Researcher: The target is the Fido domain of the human protein adenylyltransferase FICD: VTISDVLEIHRRVLGYVDPVEAGRFRTTQVLVGHHIPPHPQDVEKQMQEFVQWLNSEEAMNLHPVEFAALAHYKLVYIHPFIDGNGRTSRLLMNLILMQAGYPPITIRKEQRSDYYHVLEAANEGDVRPFIRFIAK

The starting binder is a nanobody of 119 residues: QVQLQESGGGLVQPGGSLRLSCAASGFTFSDYDMSWVRQAPGEGREWVSTISGDGGTTYYADSVKGRFTIARDNVKNTLYLLMDSLKSDDTAVYYCARAGKYPFSGNYWGQGTQVTVSS

Modelled complex:
């Protein structure tokens, strides 16, 4: 997986709706609830480190569900795009699951509160609830 | 336990200056980027400024660039926002926040200090 692959997923997520921003890292600082993502000048570096992790031996030795969940979490944490971060992260997660022979997951409206709660716990240092949420 | 406590807000006339302070405790202050975020009445939160953990890199929103200066004292574990040339549009509650630089590092916010700019 490369940065180009992640950008292409984002282009497919947002290209019809916002062709200017599709496939581009954000250039403005944003806030996501209580999360302050990396400053735009740091986004490319953190995305390079993320992609390096995706291809690392450490990541390859993880259980596929755990790998998919962590990939989702790390991407939404960096929040590299002005919009479409959630959808892009869920698509990346589901690609990882499907490549490992698992069915893709969908986060339904009634699950959204729990989904955001477990993401908040991950931001505070405990990713295990998020992994369990994904593992269903 | 991470604690952030803002101070230094108040009432000031347009064109005036204020210095906000944020006392930090419960974590290794110099390891983290720190931010100021403000919220005007009836509006969403607006990011104002960020400073890197070592203080070497600073970032500002366009709306405050040239007027506000972010600084930190890693010995006193204190974050500052020096606000000059204040305008009525700067009226807001100003929050000190630990910026999310690393996954799993958490984001923590203070309770805020009110800045009011009016004639």
């Amino acid at each position: 997986v490369t940065i180009s692959d992640v950008l292409e997923i984002h282009r497919r997520v947002l290209g019809y709706v916002d062709p200017v921003e599709a496939g581009r890292f954000r250039t403005t600082q944003v806030l996501v609830g209580h999360h302050i993502p990396p400053h735009p000048q740091d986004v490319e570096k953190q995305m390079q480190e993320f992609v390096q992790w995706l291809n690392s031996e450490e990541a390859m030795n993880l259980h596929p569900v755990e790998f998919a969940a962590l990939a989702h979490y790390k991407l939404v944490y960096i929040h590299p795009f002005i919009d479409g971060n959630g959808r892009t992260s869920r698509l990346l997660m589901n690609l990882i699951l499907m490549q490992a022979g698992y069915p893709p997951i969908t986060i339904r409206k009634e699950q959204r509160s729990d989904y955001y709660h477990v993401l908040e716990a991950a931001n505070e240092g405990d990713v295990r609830p998020f992994i369990r949420f994904i593992a269903k | 336990q991470v604690q952030l406590q803002e101070s230094g807000g108040g009432l000031v006339q347009p064109g005036g200056s204020l210095r906000l302070s944020c006392a930090a405790s419960g974590f290794t202050f110099s390891d983290y980027d720190m931010s100021w975020v403000r919220q005007a009445p009836g509006e969403g939160r607006e990011w104002v400024s960020t400073i890197s953990g070592d203080g070497g890199t600073t970032y500002y929103a366009d709306s405050v660039k040239g007027r506000f200066t972010i600084a930190r004292d890693n010995v006193k574990n204190t974050l500052y926002l020096l606000m000059d040339s204040l305008k009525s549009d700067d009226t807001a509650v100003y929050y000190c926040a630990r910026a999310g630089k690393y996954p799993f590092s958490g984001n923590y916010w203070g309770q805020g200090t009110q800045v009011t700019v009016s004639s």

Which site are we looking at?

Modeller: It includes a target loop with L31, H34, H35, I36 and H39, and helices bearing Q41, D42, Q46, L70, Y73, K74, Y77, N123 and V127. Numbering is sequential along each chain, with no antibody scheme. Every structure and binding outcome here is computed, and none is measured. The starting nanobody has no reliable predicted pose.

Researcher: Is predicted binding preserved, improved or reduced following Y102G/S105D in CDR3?

Modeller: Preserved, so the starting sequence remains the current lead. The mutations remove an aromatic ring and add a negative charge, but neither design is placed confidently enough to compare contacts.

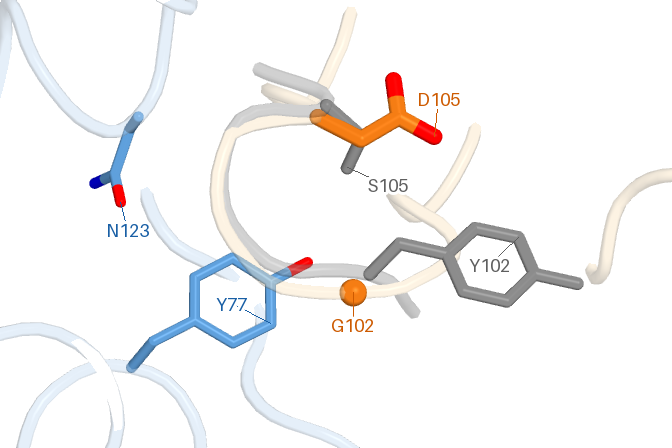
Binder mutations Y102G/S105D with target Y77 and N123, showing old side chains in gray, new ones in orange and target residues in blue. Here and below, any dashes link polar atoms that lie close in one sampled model; the description keeps to bonds found in a majority of the models.

Researcher: What does D33Y/Y59T/N107V do to affinity?

Modeller: It raises predicted affinity, and this becomes the current lead. A defined pose appears. In CDR1, Y33 rests against target H39 and D42 and hydrogen bonds to Q41 and D42. In CDR3, V107 meets target I36, a natural nonpolar pairing, while T59 in CDR2 only grazes target H39. The step doesn't separate their contributions.

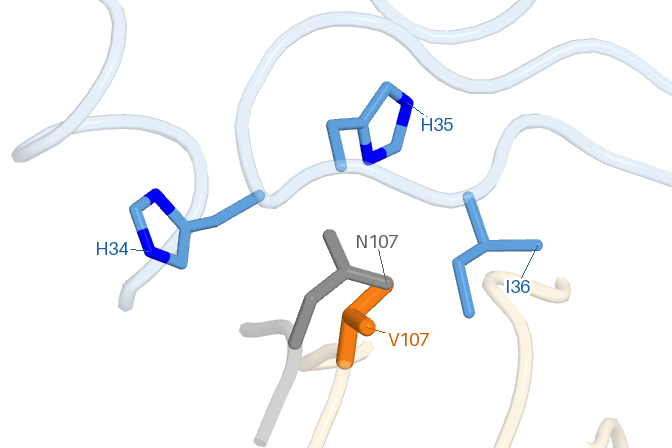
Binder mutation N107V with target H34, H35 and I36.

Researcher: Is P103T an improvement over the current lead?

Modeller: No, it's a large predicted step backward. This CDR3 proline sits against target K74 and Y77, and with threonine there is no dependable pose. Proline offers a nonpolar ring and restricts the backbone, so it may both fit this surface and shape the loop.

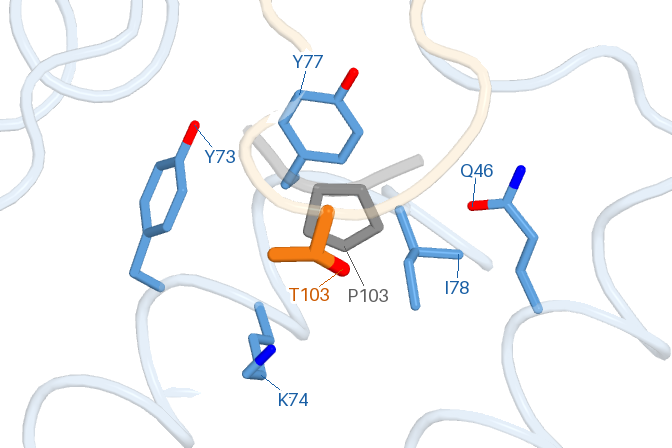
Binder mutation P103T with target Y73, K74 and Y77.

Researcher: Imagine a binder differing from the current lead only by S105N. How would its affinity compare?

Modeller: Its expected affinity is much lower, and its placement becomes uncertain. Binder S105 hydrogen bonds to target Y77 through its backbone, which asparagine could also do, so the contacts don't explain the loss.

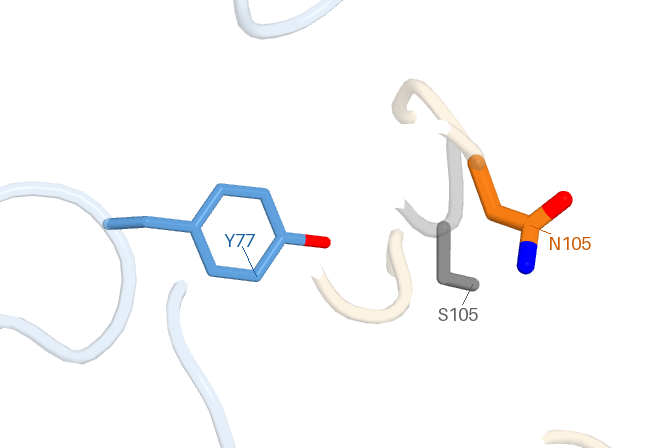
Binder mutation S105N with target Y77.

Researcher: Is binding preserved, improved or reduced following T57H/G100V/S105Y?

Modeller: Sharply reduced in the prediction, with no settled pose. In the current lead, T57 in CDR2 brushes target H39 and Q41, G100 pairs backbone to backbone with target I36, and the S105 backbone bonds to target Y77. All the replacements are bulkier, so crowding is plausible, but no single mutation can be blamed.

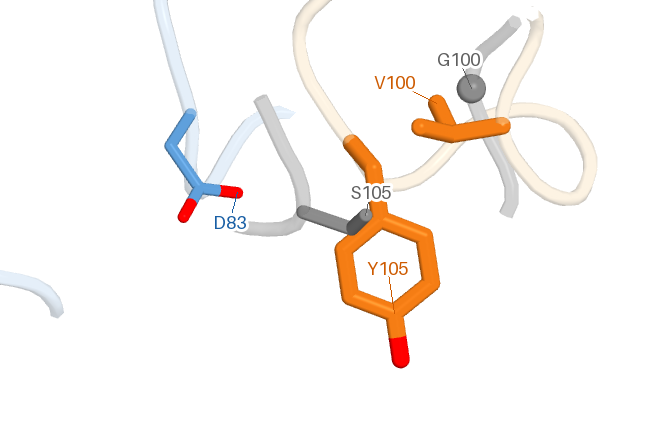
Binder mutations G100V/S105Y with target D83, the old binder laid onto the new pose.

Researcher: What does A99L/K101H/Y102Q, all in CDR3, do to affinity?

Modeller: It leaves predicted affinity about the same, so the current lead stays. Leucine lies against target I36, as alanine does. Binder positions 101 and 102 keep backbone hydrogen bonds to target Q46 and Y77 respectively, which may explain their tolerance here. Position 101 loses its bond to target Y77 and G100 its bond to target I36, while gains include a backbone pairing of G106 with target N123.

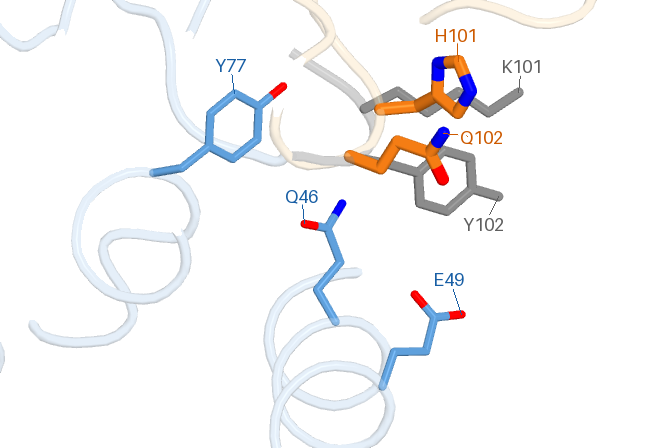
Binder mutations K101H/Y102Q with target Q46, E49 and Y77.

Researcher: Is T57K an improvement over the current lead?

Modeller: No, it's predicted to be on par and isn't kept. Where threonine makes only glancing contact, the longer lysine lies along target Q41 and hydrogen bonds to it. Binder R45 gains a bond to target H34, but Y33 loses its packing against target D42. New hydrogen bonds need not bring a net gain.

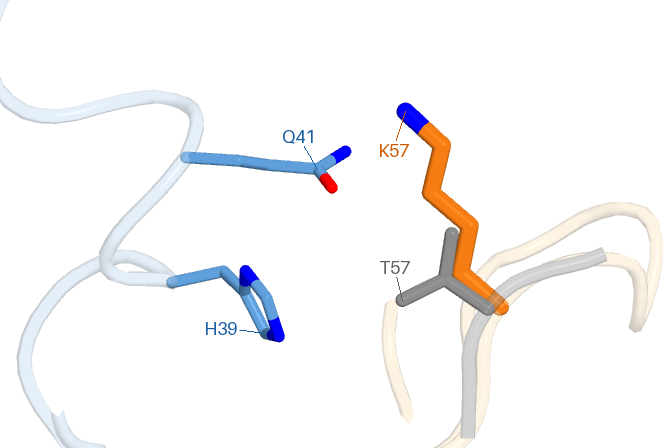
Binder mutation T57K with target H39 and Q41.

Researcher: Suppose the current lead changes only by Y102G/S105D. How would affinity compare?

Modeller: Predicted affinity is higher, and this becomes the current lead. Both positions keep their backbone bonds to target Y77. Binder G106 gains a backbone pairing with target N123, while A99 loses its packing against target I36, G100 its bond to that residue, and K101 its bond to target Y77. Glycine's flexibility may let the loop settle differently, though aspartate could matter too. The same pair is neutral in the starting sequence, so its benefit seems to depend on D33Y/Y59T/N107V.

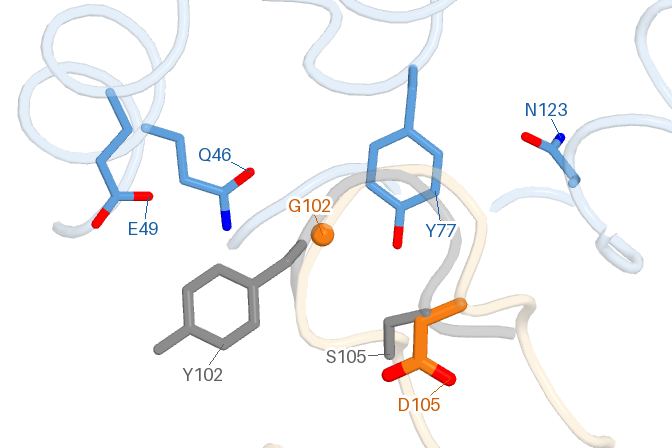
Binder mutations Y102G/S105D with target Q46, E49, Y77 and N123.

Researcher: Does T50S/G102Y/P103V preserve, improve or reduce binding?

Modeller: It greatly reduces modelled binding and leaves no trustworthy pose. In the current lead, T50 in CDR2 contacts target H39, the G102 backbone bonds to target Y77, and P103 nestles against target Y73, K74 and Y77. Losing proline is a reasonable suspect given P103T, but it isn't isolated here.

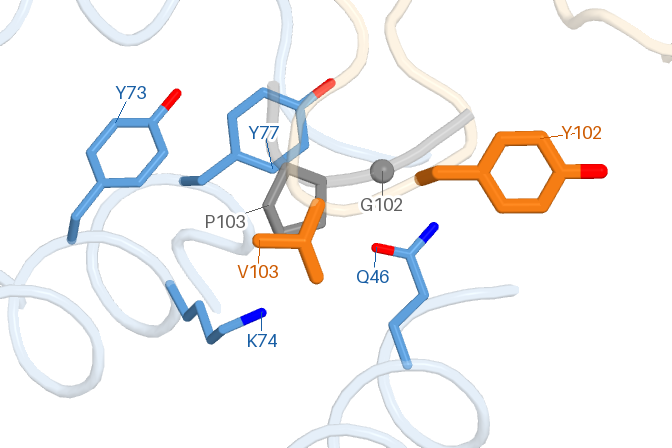
Binder mutations G102Y/P103V with target Q46, Y73, K74 and Y77.

Researcher: What does S35M/G106T do to affinity?

Modeller: It lowers computed affinity steeply, and the pose is unresolved. Binder S35 in CDR1 just reaches target I36, and G106 pairs with the backbone of target N123. Methionine may need too much room, or branched threonine may disfavor the backbone shape glycine allows.

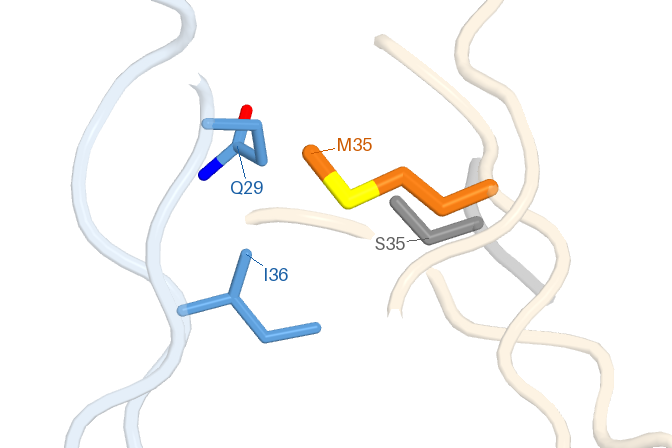
Binder mutation S35M with target Q29 and I36.

Researcher: Is F104W/V107M an improvement over the current lead?

Modeller: No, it's a major predicted setback, without a reliable placement. Binder F104 packs against target L70, Y73 and V127, with a backbone bond to that tyrosine, while V107 rests on target H35 and I36. Both replacements remain hydrophobic but are larger, suggesting that size or shape matters at one or both positions.

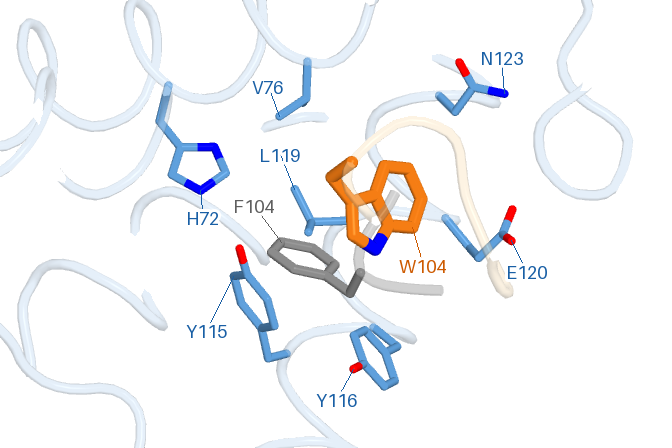
Binder mutation F104W with target H72, V76, Y115 and L119, the old binder laid onto the new pose.

Researcher: Imagine the current lead with only G100N/P103V/V107Q added. How would affinity compare?

Modeller: It's predicted to be far lower, with no clear pose. Binder G100 only skims target Y77, but replacing it limits backbone freedom. The step also removes the proline ring from target Y73, K74 and Y77, and puts a polar amide where valine meets target H35 and I36. Any of these could contribute.

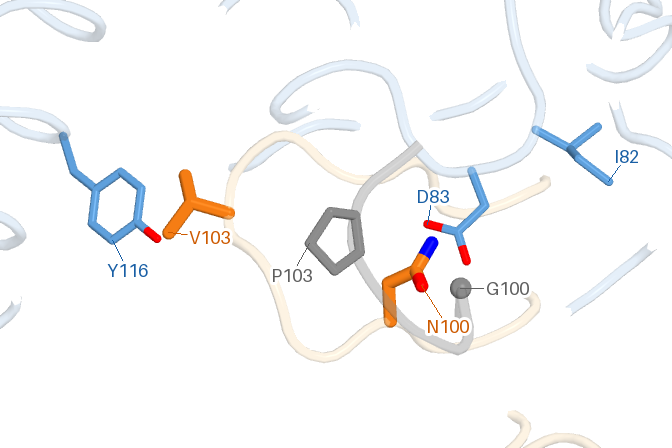
Binder mutations G100N/P103V with target I82, D83 and Y116, the old binder laid onto the new pose.

Researcher: Is binding preserved, improved or reduced following T50S/G102I/P103L?

Modeller: Strongly reduced in the prediction, and the binder can't be placed with confidence. Serine removes a methyl group beside target H39, while isoleucine and leucine replace the glycine and proline beside target Y77. Hydrophobic bulk may be a poor substitute for that pair's geometry, though T50S could share the blame.

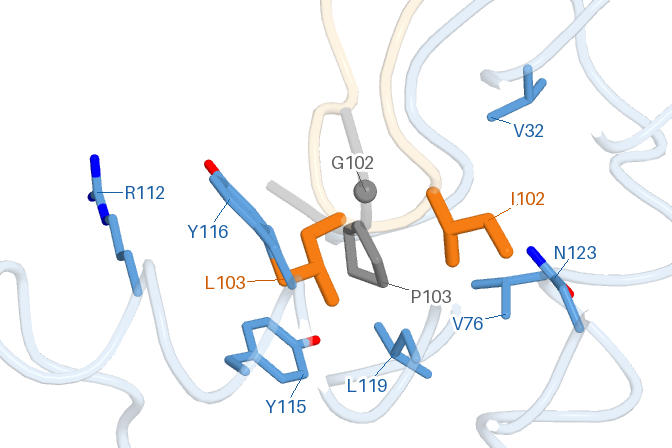
Binder mutations G102I/P103L with target V76, Y115, Y116 and L119, the old binder laid onto the new pose.

Researcher: What does Y33Q/T59Y/P103Y do to affinity?

Modeller: It reduces predicted affinity, though a pose survives. Binder Y103 keeps proline's target partners and adds I78, and Y59 packs against target H39 and Q41. However, Q33 scarcely reaches target D42, giving up the tyrosine's packing and hydrogen bonds. Binder T57 also loses its hold on target Q41, and K101 its bond to target Q46. These losses may outweigh the added contacts.

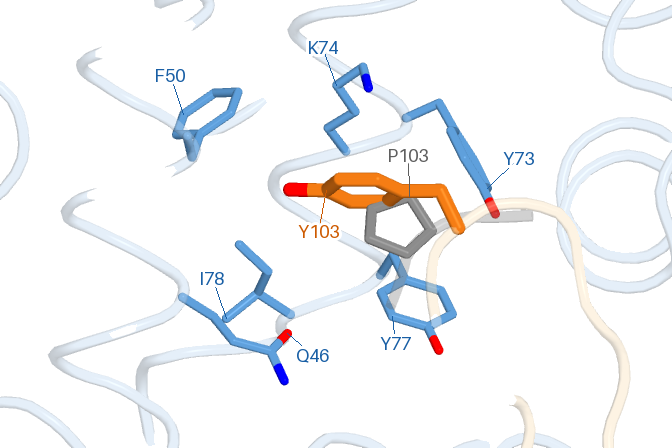
Binder mutation P103Y with target Y73, K74, Y77 and I78.

Researcher: Is T57N an improvement over the current lead?

Modeller: No, predicted binding is on par, so threonine stays. Both small polar side chains touch target Q41 and hydrogen bond to it, so asparagine appears to do the same job.

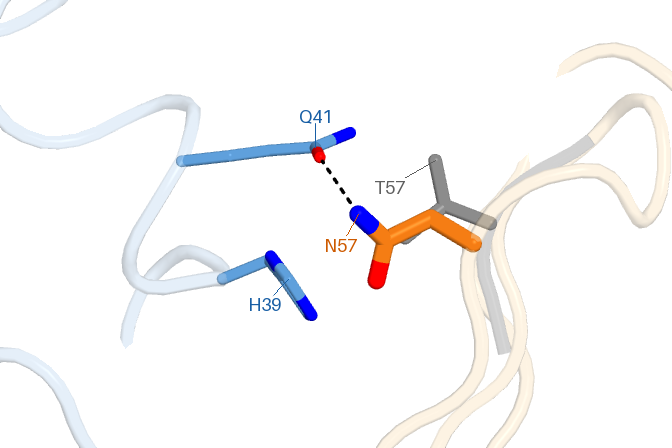
Binder mutation T57N with target H39 and Q41.

Researcher: Imagine A99L as the only difference from the current lead. How would affinity compare?

Modeller: Expected affinity is higher, making this the current lead. Alanine hardly reaches target I36, whereas leucine packs against it, plausibly filling a nonpolar gap. Binder T59 also settles against target H39. In the neutral A99L/K101H/Y102Q step, alanine already packs against that isoleucine, so there may be less to gain there, or the accompanying mutations may mask a benefit.

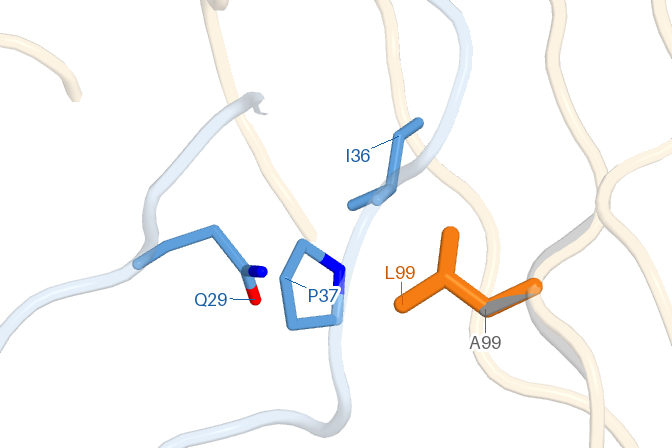
Binder mutation A99L with target Q29, I36 and P37.

Researcher: Is binding preserved, improved or reduced following Y33N/K101H/P103Y?

Modeller: Heavily reduced in the prediction, with no convincing pose. The step removes the tyrosine serving target H39, Q41 and D42, and the proline against target Y73, K74 and Y77. Binder K101 bonds to target Q46 through its backbone, as histidine does in an earlier step, so the other mutations are likelier causes.

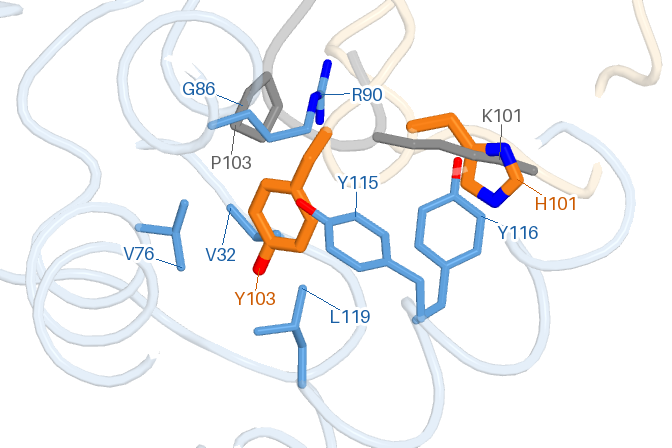
Binder mutations K101H/P103Y with target V76, R90, Y115 and Y116, the old binder laid onto the new pose.

Researcher: Which design comes out best overall?

Modeller: The one carrying D33Y/Y59T/A99L/Y102G/S105D/N107V: QVQLQESGGGLVQPGGSLRLSCAASGFTFSDYYMSWVRQAPGEGREWVSTISGDGGTTTYADSVKGRFTIARDNVKNTLYLLMDSLKSDDTAVYYCARLGKGPFDGVYWGQGTQVTVSS

Its predicted binding is far better than that of the starting nanobody, and its modelled interface is moderately confident.

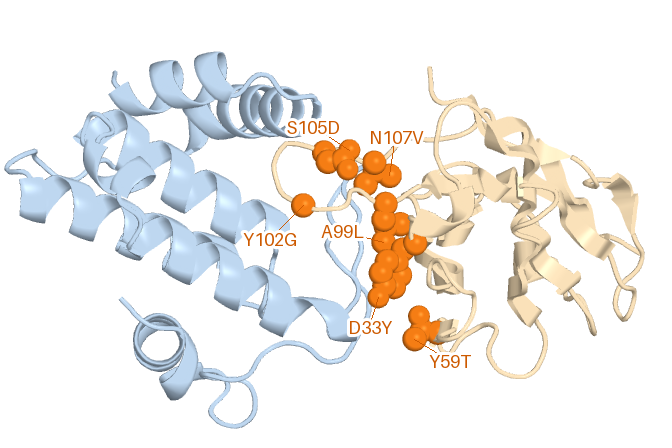
The whole final complex, with the target in pale blue, the binder in pale orange and side chains that differ from the start as orange spheres.

Researcher: What does this target want from a binder?

Modeller: The predictions favor a CDR3 with well-fitted nonpolar side chains: proline at 103 against target Y73, K74 and Y77, phenylalanine at 104 against target L70, Y73, K74 and V127, and leucine at 99 and valine at 107 around target I36. The backbone of this loop bonds to target Q46, Y73, Y77 and N123. The favored loop has glycine at 102 together with aspartate at 105, and retains glycine at 106.

Outside CDR3, they favor tyrosine at 33, offering both a ring and hydrogen bonding to the target's H39, Q41 and D42 patch. Binder T50 and T59 also meet target H39, while position 57 accepts threonine, asparagine or lysine beside target Q41. Framework residues R45, W47 and W109 cover the target loop around L31 and H34.

The predictions argue most directly against P103T and S105N, and every variant lacking P103 fares worse. With less certainty, because those mutations come in groups, they also discourage trading binder Y33 for an amide side chain or enlarging S35, G100, F104, G106 or V107.